Scientist: This site on a MarR family DNA-binding transcriptional regulator from Brevundimonas mixes acidic side chains, nonpolar patches and exposed loop backbone. How does a 92-residue minibinder cover the greasy parts while satisfying the polar ones?

The target sequence is: MAYDATTGAAPRRSRRRNALLEALELFRAADPNVRLSTVLAFLYLCENEGFCISELAAASGMTLATASRASRSLIAPGAPGALAPALGLAELRPLGKVRALHLSPAGRDLRDRLDATIVQATTII

The starting binder is: MSELIKEVIRETISIVKSLRAEGKDSRMLSFLAIVLFFQGIKALKEAGLLSEEDLREAEAIISKMREKANEPGKDPDVALDEILSYLESLAQ

The two are predicted to dock like this:
């Protein structure tokens, strides 16, 4: 991480790497031991709200088992099927004979914080 | 139906048929067809190229594919055949 302590401003390339670090720190704040598959599942969900677990698996290239575990790690603590630590970033809603994943309010907040981090790193001139 | 939606359908069919020829799992491919179509429509929407009527038509297509993909007890190869036939009928 290249940081210029004399000006307090990171070089443009370092600001982009710092944005990746900041995004990862947001996930670490939610769960210090978060799995990469859970991070990826959340990011695919951000772009694909309303997908069932099978569609999420197909989109991400995860096995169905991995997508299922990741999805169950994203829903609220105590929800049916939740795997601890359940992060409360997603909700399962009925969709015919299956259930679909949607962002929870906390999930939307995290998405918005991630977007802000990326925008700040890429729009500075 | 917008020609842009038909082009997304044709690309979806092409990709899914190619992967099927490689021996990929038919149940996965049924869901991948839904994913590919959704993502193509999302890209057109974000580009401002679709009307509200176009979006309603796209949602109906997705819903129909989901019905076919999730039909209980159906042979995965038959379900994929039905999805591809449905998409082909729309893209004419």
């Amino acid at each position: 991480m290249a940081y210029d302590a004399t000006t307090g401003a990171a070089p443009r390339r370092s600001r982009r790497r710092n944005a990746l670090l900041e995004a990862l720190e947001l996930f670490r704040a939610a769960d210090p031991n978060v799995r990469l598959s859970t991070v990826l599942a959340f990011l695919y969900l951000c772009e694909n709200e309303g997908f069932c677990i099978s569609e999420l698996a197909a989109a991400s290239g995860m096995t169905l088992a991995t997508a299922s575990r990741a999805s169950r790690s994203l829903i609220a603590p105590g929800a049916p099927g939740a795997l601890a630590p359940a992060l409360g970033l997603a909700e399962l809603r009925p969709l015919g004979k299956v259930r679909a994943l949607h962002l929870s309010p906390a999930g939307r907040d995290l998405r918005d914080r991630l977007d802000a981090t990326i925008v700040q790193a890429t729009t500075i001139i | 139906m917008s020609e842009l939606i038909k082009e997304v359908i044709r690309e979806t069919i092409s990709i899914v048929k190619s992967l099927r020829a490689e021996g990929k799992d038919s149940r996965m491919l049924s869901f991948l067809a839904i994913v590919l179509f959704f993502q193509g429509i999302k890209a057109l929407k974000e580009a401002g190229l679709l009307s509200e009527e176009d979006l309603r038509e796209a949602e109906a297509i997705i819903s129909k594919m989901r019905e076919k993909a999730n039909e209980p007890g159906k042979d995965p190869d038959v379900a994929l055949d039905e999805i591809l036939s449905y998409l082909e009928s729309l893209a004419q």

Colleague: Mostly with its second and third helices. Every structure and outcome here is a computed prediction, with no laboratory measurement behind it.

Scientist: Take the binder mutations F31Y+D54E. F31, in helix 2, lies against target C52, S54 and E55, while binder D54 has no steady partner.

Colleague: That is a predicted gain, and it becomes the baseline. Y31 keeps target S54 and E55 but leaves C52, and binder E54 stays unengaged. A hydroxyl may suit those polar neighbors, though neither mutation is isolated.

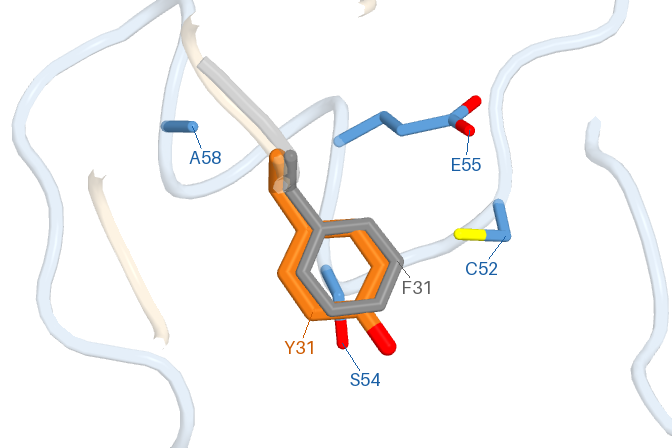
F31Y beside target C52, S54, E55 and A58, with the old side chain gray, the new one orange and target residues blue. These views use one predicted model apiece and draw its polar contacts as dashes; the text counts only contacts that most of the models share.

Scientist: What about Y31R+I34R? Y31 rests on target S54 and E55, and I34 on E55.

Colleague: A large predicted loss, with no reliable placement of the binder. Even beside an acid, two long cations may substitute poorly for nonpolar packing.

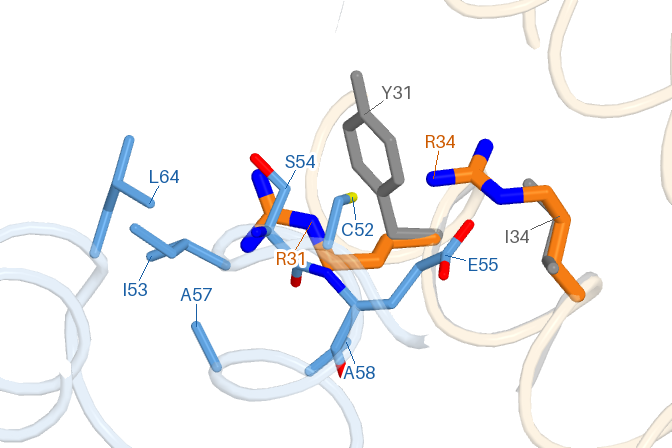
Y31R+I34R overlaid on the baseline pose, near target C52, S54 and E55.

Scientist: In helix 3, R66 forms a salt bridge with target E55 and touches L95, while N70 grazes V98. How does R66Q+N70D fare?

Colleague: It is computed to be strongly unfavorable, and the pose becomes uncertain. Removing a cation and adding an acid plausibly clashes with this acidic site.

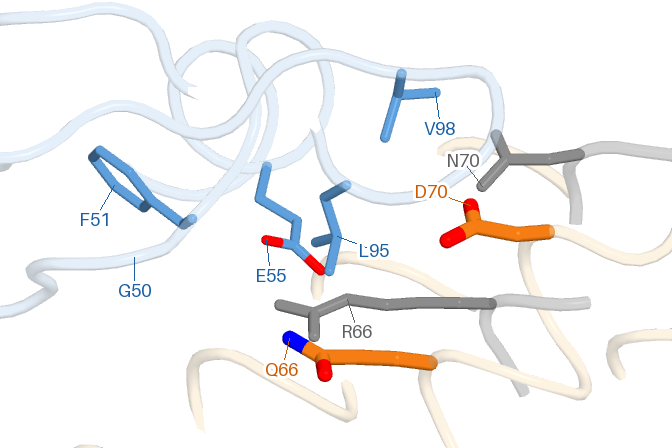
R66Q+N70D with target G50, F51, E55, L95 and V98.

Scientist: And Y31F+Q39R? Y31 meets target S54 and E55, and Q39, in helix 2, hydrogen-bonds to N48.

Colleague: The predicted loss is large. F31 regains target C52, but R39 only brushes Y44, N48 and A59. The lost hydrogen bond may matter, as may the missing hydroxyl.

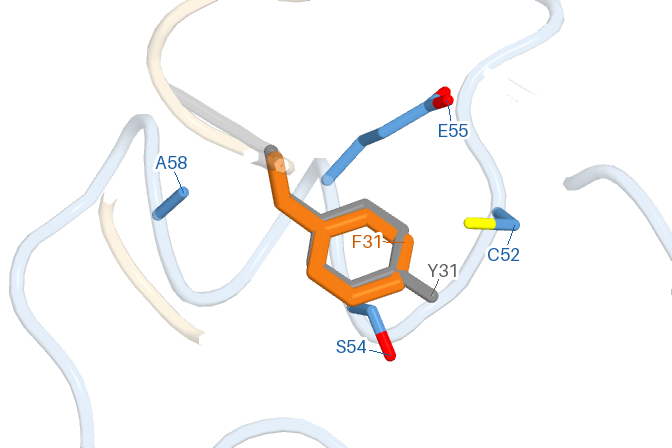
Y31F beside target C52, S54, E55 and A58.

Scientist: Consider I34L+R66K. I34 leans on target E55, and R66 contacts E55 and L95.

Colleague: Although conservative, the pair is computed to be very unfavorable, leaving no dependable pose. Lysine keeps the charge but lacks arginine's broad hydrogen-bonding group, and leucine branches differently. Either could be responsible.

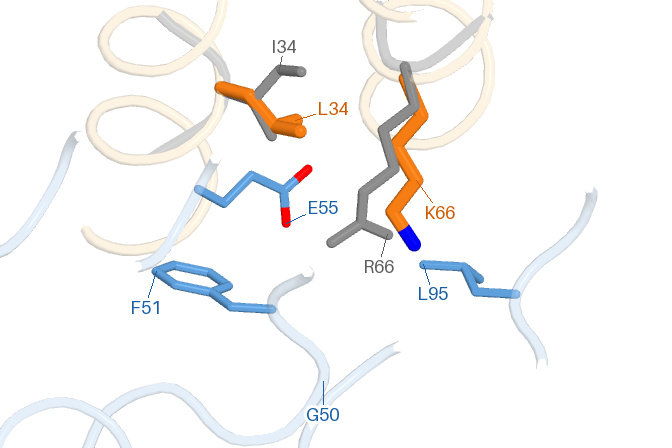
I34L+R66K overlaid on the baseline pose, near target G50, F51, E55 and L95.

Scientist: What does M28Y+V35I do? In helix 2, M28 skims target A58, and V35 sits against F51, E55 and A59.

Colleague: It brings a large predicted loss and an unresolved binding mode. Position 35 already has close neighbors, so an extra carbon might crowd them, though tyrosine could contribute.

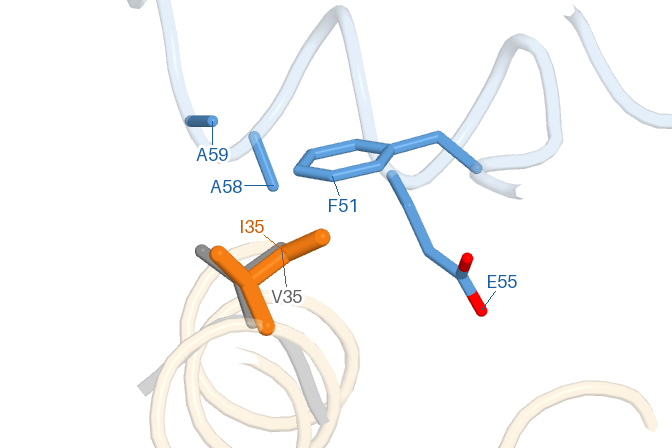
V35I among target F51, E55, A58 and A59.

Scientist: Then K42R+N70M? K42, in helix 2, bonds to both the backbone and the carboxylate of target E47, and N70 just reaches V98.

Colleague: That variant is computed to be unfavorable. R42 keeps the backbone hydrogen bond and adds one to target N48, but loses the salt bridge, while M70 settles against V98. The new contacts apparently don't repay the lost charge pair.

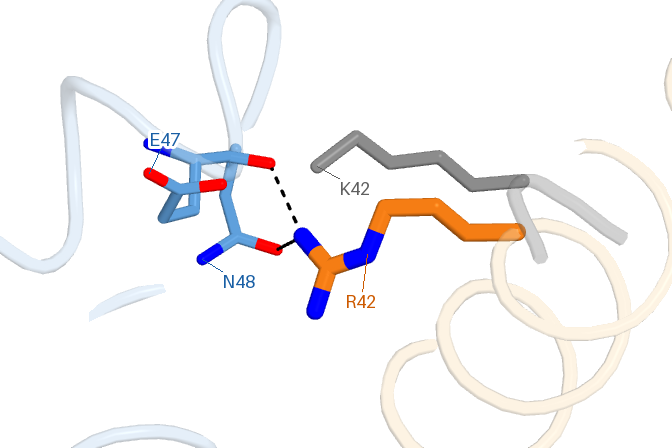
K42R beside target E47 and N48.

Scientist: Suppose K42N+R66K, where the old residues form salt bridges with target E47 and E55, respectively.

Colleague: A heavy predicted loss follows, with no trustworthy pose. Asparagine is short and neutral, and lysine may not reproduce arginine's geometry, so both charge pairs could suffer.

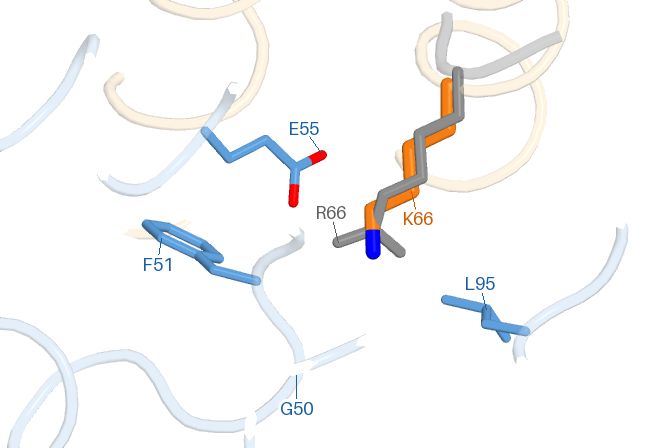
R66K with target G50, F51, E55 and L95.

Scientist: How about Y31V+I34K? Both old residues touch target E55, and Y31 also touches S54.

Colleague: The pair is computed to be strongly unfavorable, and the binder's position is unclear. Valine is a poor helix former, and lysine may lose isoleucine's snug fit.

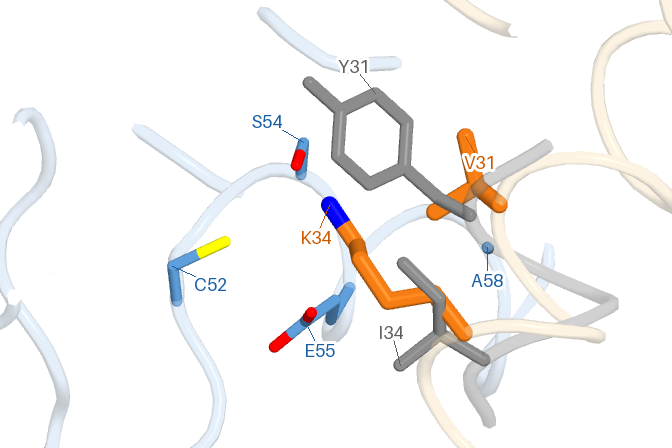
Y31V+I34K near target C52, S54, E55 and A58.

Scientist: And Y31K+F38Y? Y31 covers target S54 and E55, and F38, in helix 2, lies on F51.

Colleague: Here the predicted loss is large. K31 hydrogen-bonds to target S54 and Y38 stays on F51, but neither K31 nor I34 holds E55. One new hydrogen bond seems not to replace that packing, and the hydroxyl at 38 may carry its own cost.

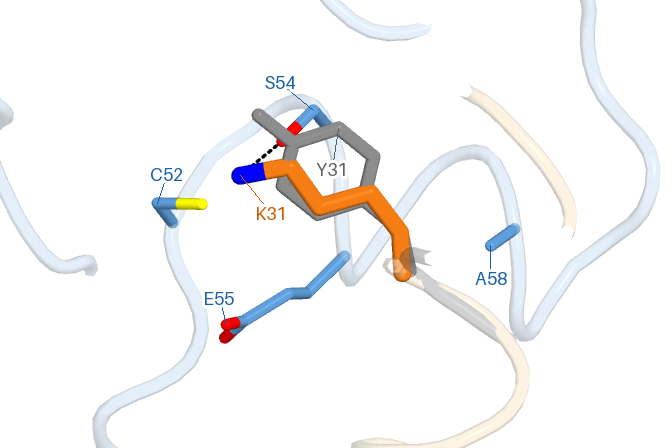
Y31K beside target C52, S54, E55 and A58.

Scientist: What happens with F38Q+R66H? F38 contacts target F51, and R66 contacts E55 and L95.

Colleague: It is computed to be very unfavorable, without a settled pose. Glutamine gives up the aromatic ring, and histidine is short and mostly neutral, so two anchors probably weaken together.

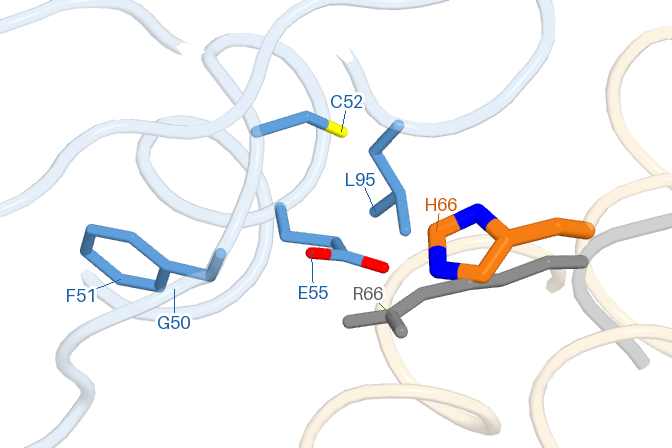
R66H with target G50, F51, C52, E55 and L95.

Scientist: Take I34K+K42Q. I34 presses on target E55, and K42 grips E47.

Colleague: That gives a large predicted loss and no credible placement. Moving the positive charge along the helix likely sacrifices both the nonpolar contact and the salt bridge.

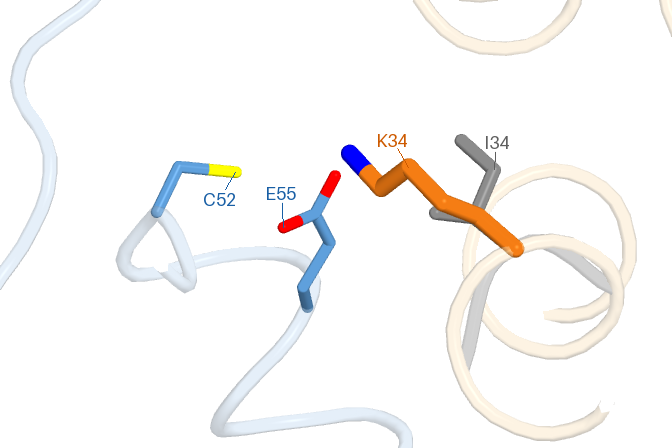
I34K overlaid on the baseline pose, near target C52 and E55.

Scientist: What about Y31A+V35A? Y31 touches target S54 and E55, and V35 touches F51, E55 and A59.

Colleague: This is computed to be favorable, and both alanines enter the baseline. A31 keeps target S54, and A35 keeps F51 and E55. Binder M28 now rests on target A58, F38 gains G50 and Q39 gains F51, while R66 leaves L95. Smaller side chains may let the helix sit closer, though their separate contributions are unknown.

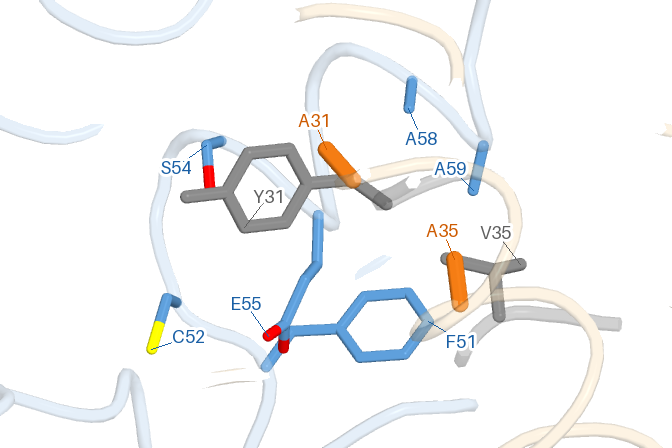
Y31A+V35A with target F51, C52, S54, E55, A58 and A59.

Scientist: From there, F38Y+R66M? F38 now spans target N48, G50 and F51. R66 bonds to the G50 backbone, touches C52 and pairs with E55.

Colleague: The predicted loss is large, and the pose is undetermined. Methionine can make neither polar interaction, and tyrosine's hydroxyl may fit poorly against the loop.

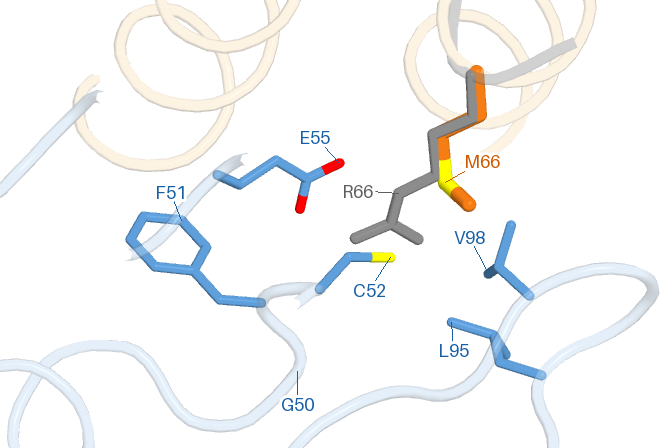
R66M overlaid on the baseline pose, near target G50, F51, C52 and E55.

Scientist: And M28I+A35V? M28 lies on target A58, and A35 on F51 and E55.

Colleague: That is computed to be strongly unfavorable. I28 hardly reaches target A58. V35 regains A59, and binder A31, R66 and N70 pick up target E55, L95 and V98, respectively. But F38 loses G50 and Q39 loses F51, suggesting that close seating on the loop matters more than contacts elsewhere.

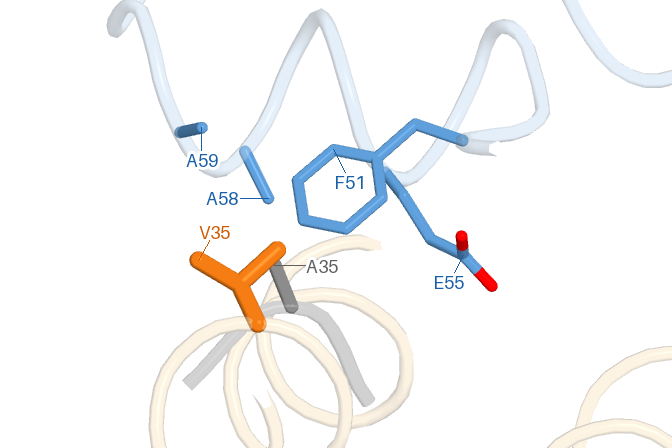
A35V among target F51, E55, A58 and A59.

Scientist: Consider A35F+F38L. A35 meets target F51 and E55, and F38 covers N48, G50 and F51.

Colleague: A large predicted loss results. F35 reaches target N48, F51 and A59, while L38 merely grazes E55. Binder M28 gains target A57, but Q39 leaves F51, K42 loses packing with E47, and R66 loses its G50 hydrogen bond. The relocated ring probably shifts the whole helix.

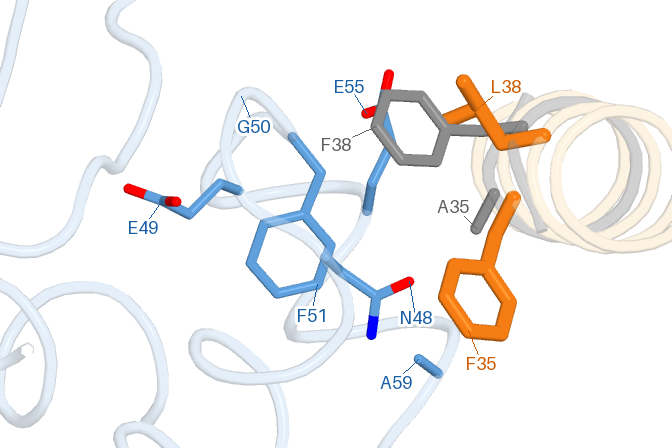
A35F+F38L near target N48, G50, F51, E55 and A59.

Scientist: How does M28Y+E71D do? M28 contacts target A58, and E71, in a binder loop, has no steady partner.

Colleague: It is computed to be about neutral, so the baseline stays. Y28 still covers target A58, and D71 remains free. That points to V35I as the trouble in M28Y+V35I, although the baseline differed then.

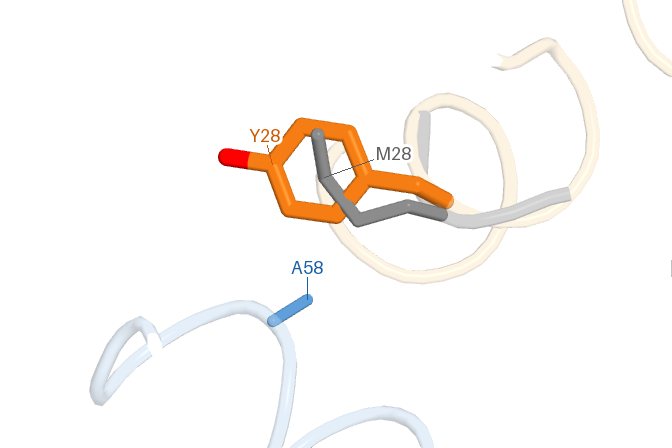
M28Y beside target A58.

Scientist: And Q39Y+R66E? Q39 hydrogen-bonds to target N48 and touches F51, while R66 engages G50, C52 and E55.

Colleague: The pair is computed to be very unfavorable, with no convincing pose. Glutamate would likely repel target E55, and tyrosine may be too bulky to preserve the N48 bond.

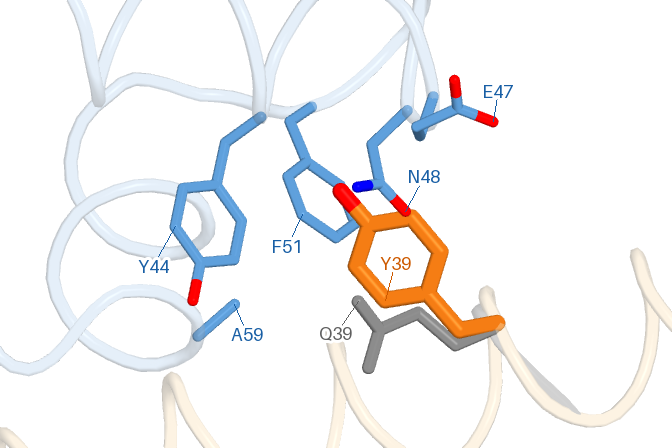
Q39Y overlaid on the baseline pose, near target Y44, E47, N48, F51 and A59.

Scientist: Which design comes out best overall?

Colleague: The one carrying F31A+V35A+D54E, a large predicted gain over the start, with a confidently modelled interface.

Its sequence is: MSELIKEVIRETISIVKSLRAEGKDSRMLSALAIALFFQGIKALKEAGLLSEEELREAEAIISKMREKANEPGKDPDVALDEILSYLESLAQ

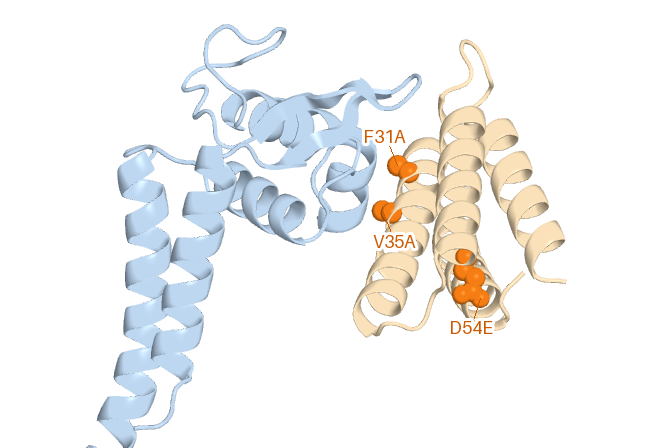
The final complex, with the target pale blue, the binder pale orange and side chains that differ from the start as orange spheres.

Scientist: So what does this target want from a binder?

Colleague: The predictions favor a closely seated helix, with alanines at binder 31 and 35 facing target S54, F51 and E55. Around them, they favor nonpolar I34 against target E55, aromatic F38 on the N48 to F51 loop, and M28 and L32 over A58, with tyrosine tolerated at 28.

The favored polar anchors are binder Q39 to target N48, K42 to E47, and R66 to E55 and the G50 backbone. The predictions argue against bulk at 35, cations at 31 or 34, and replacing F38 or those anchors, even with similar residues. Since mutations came in pairs, each single-position preference remains an inference.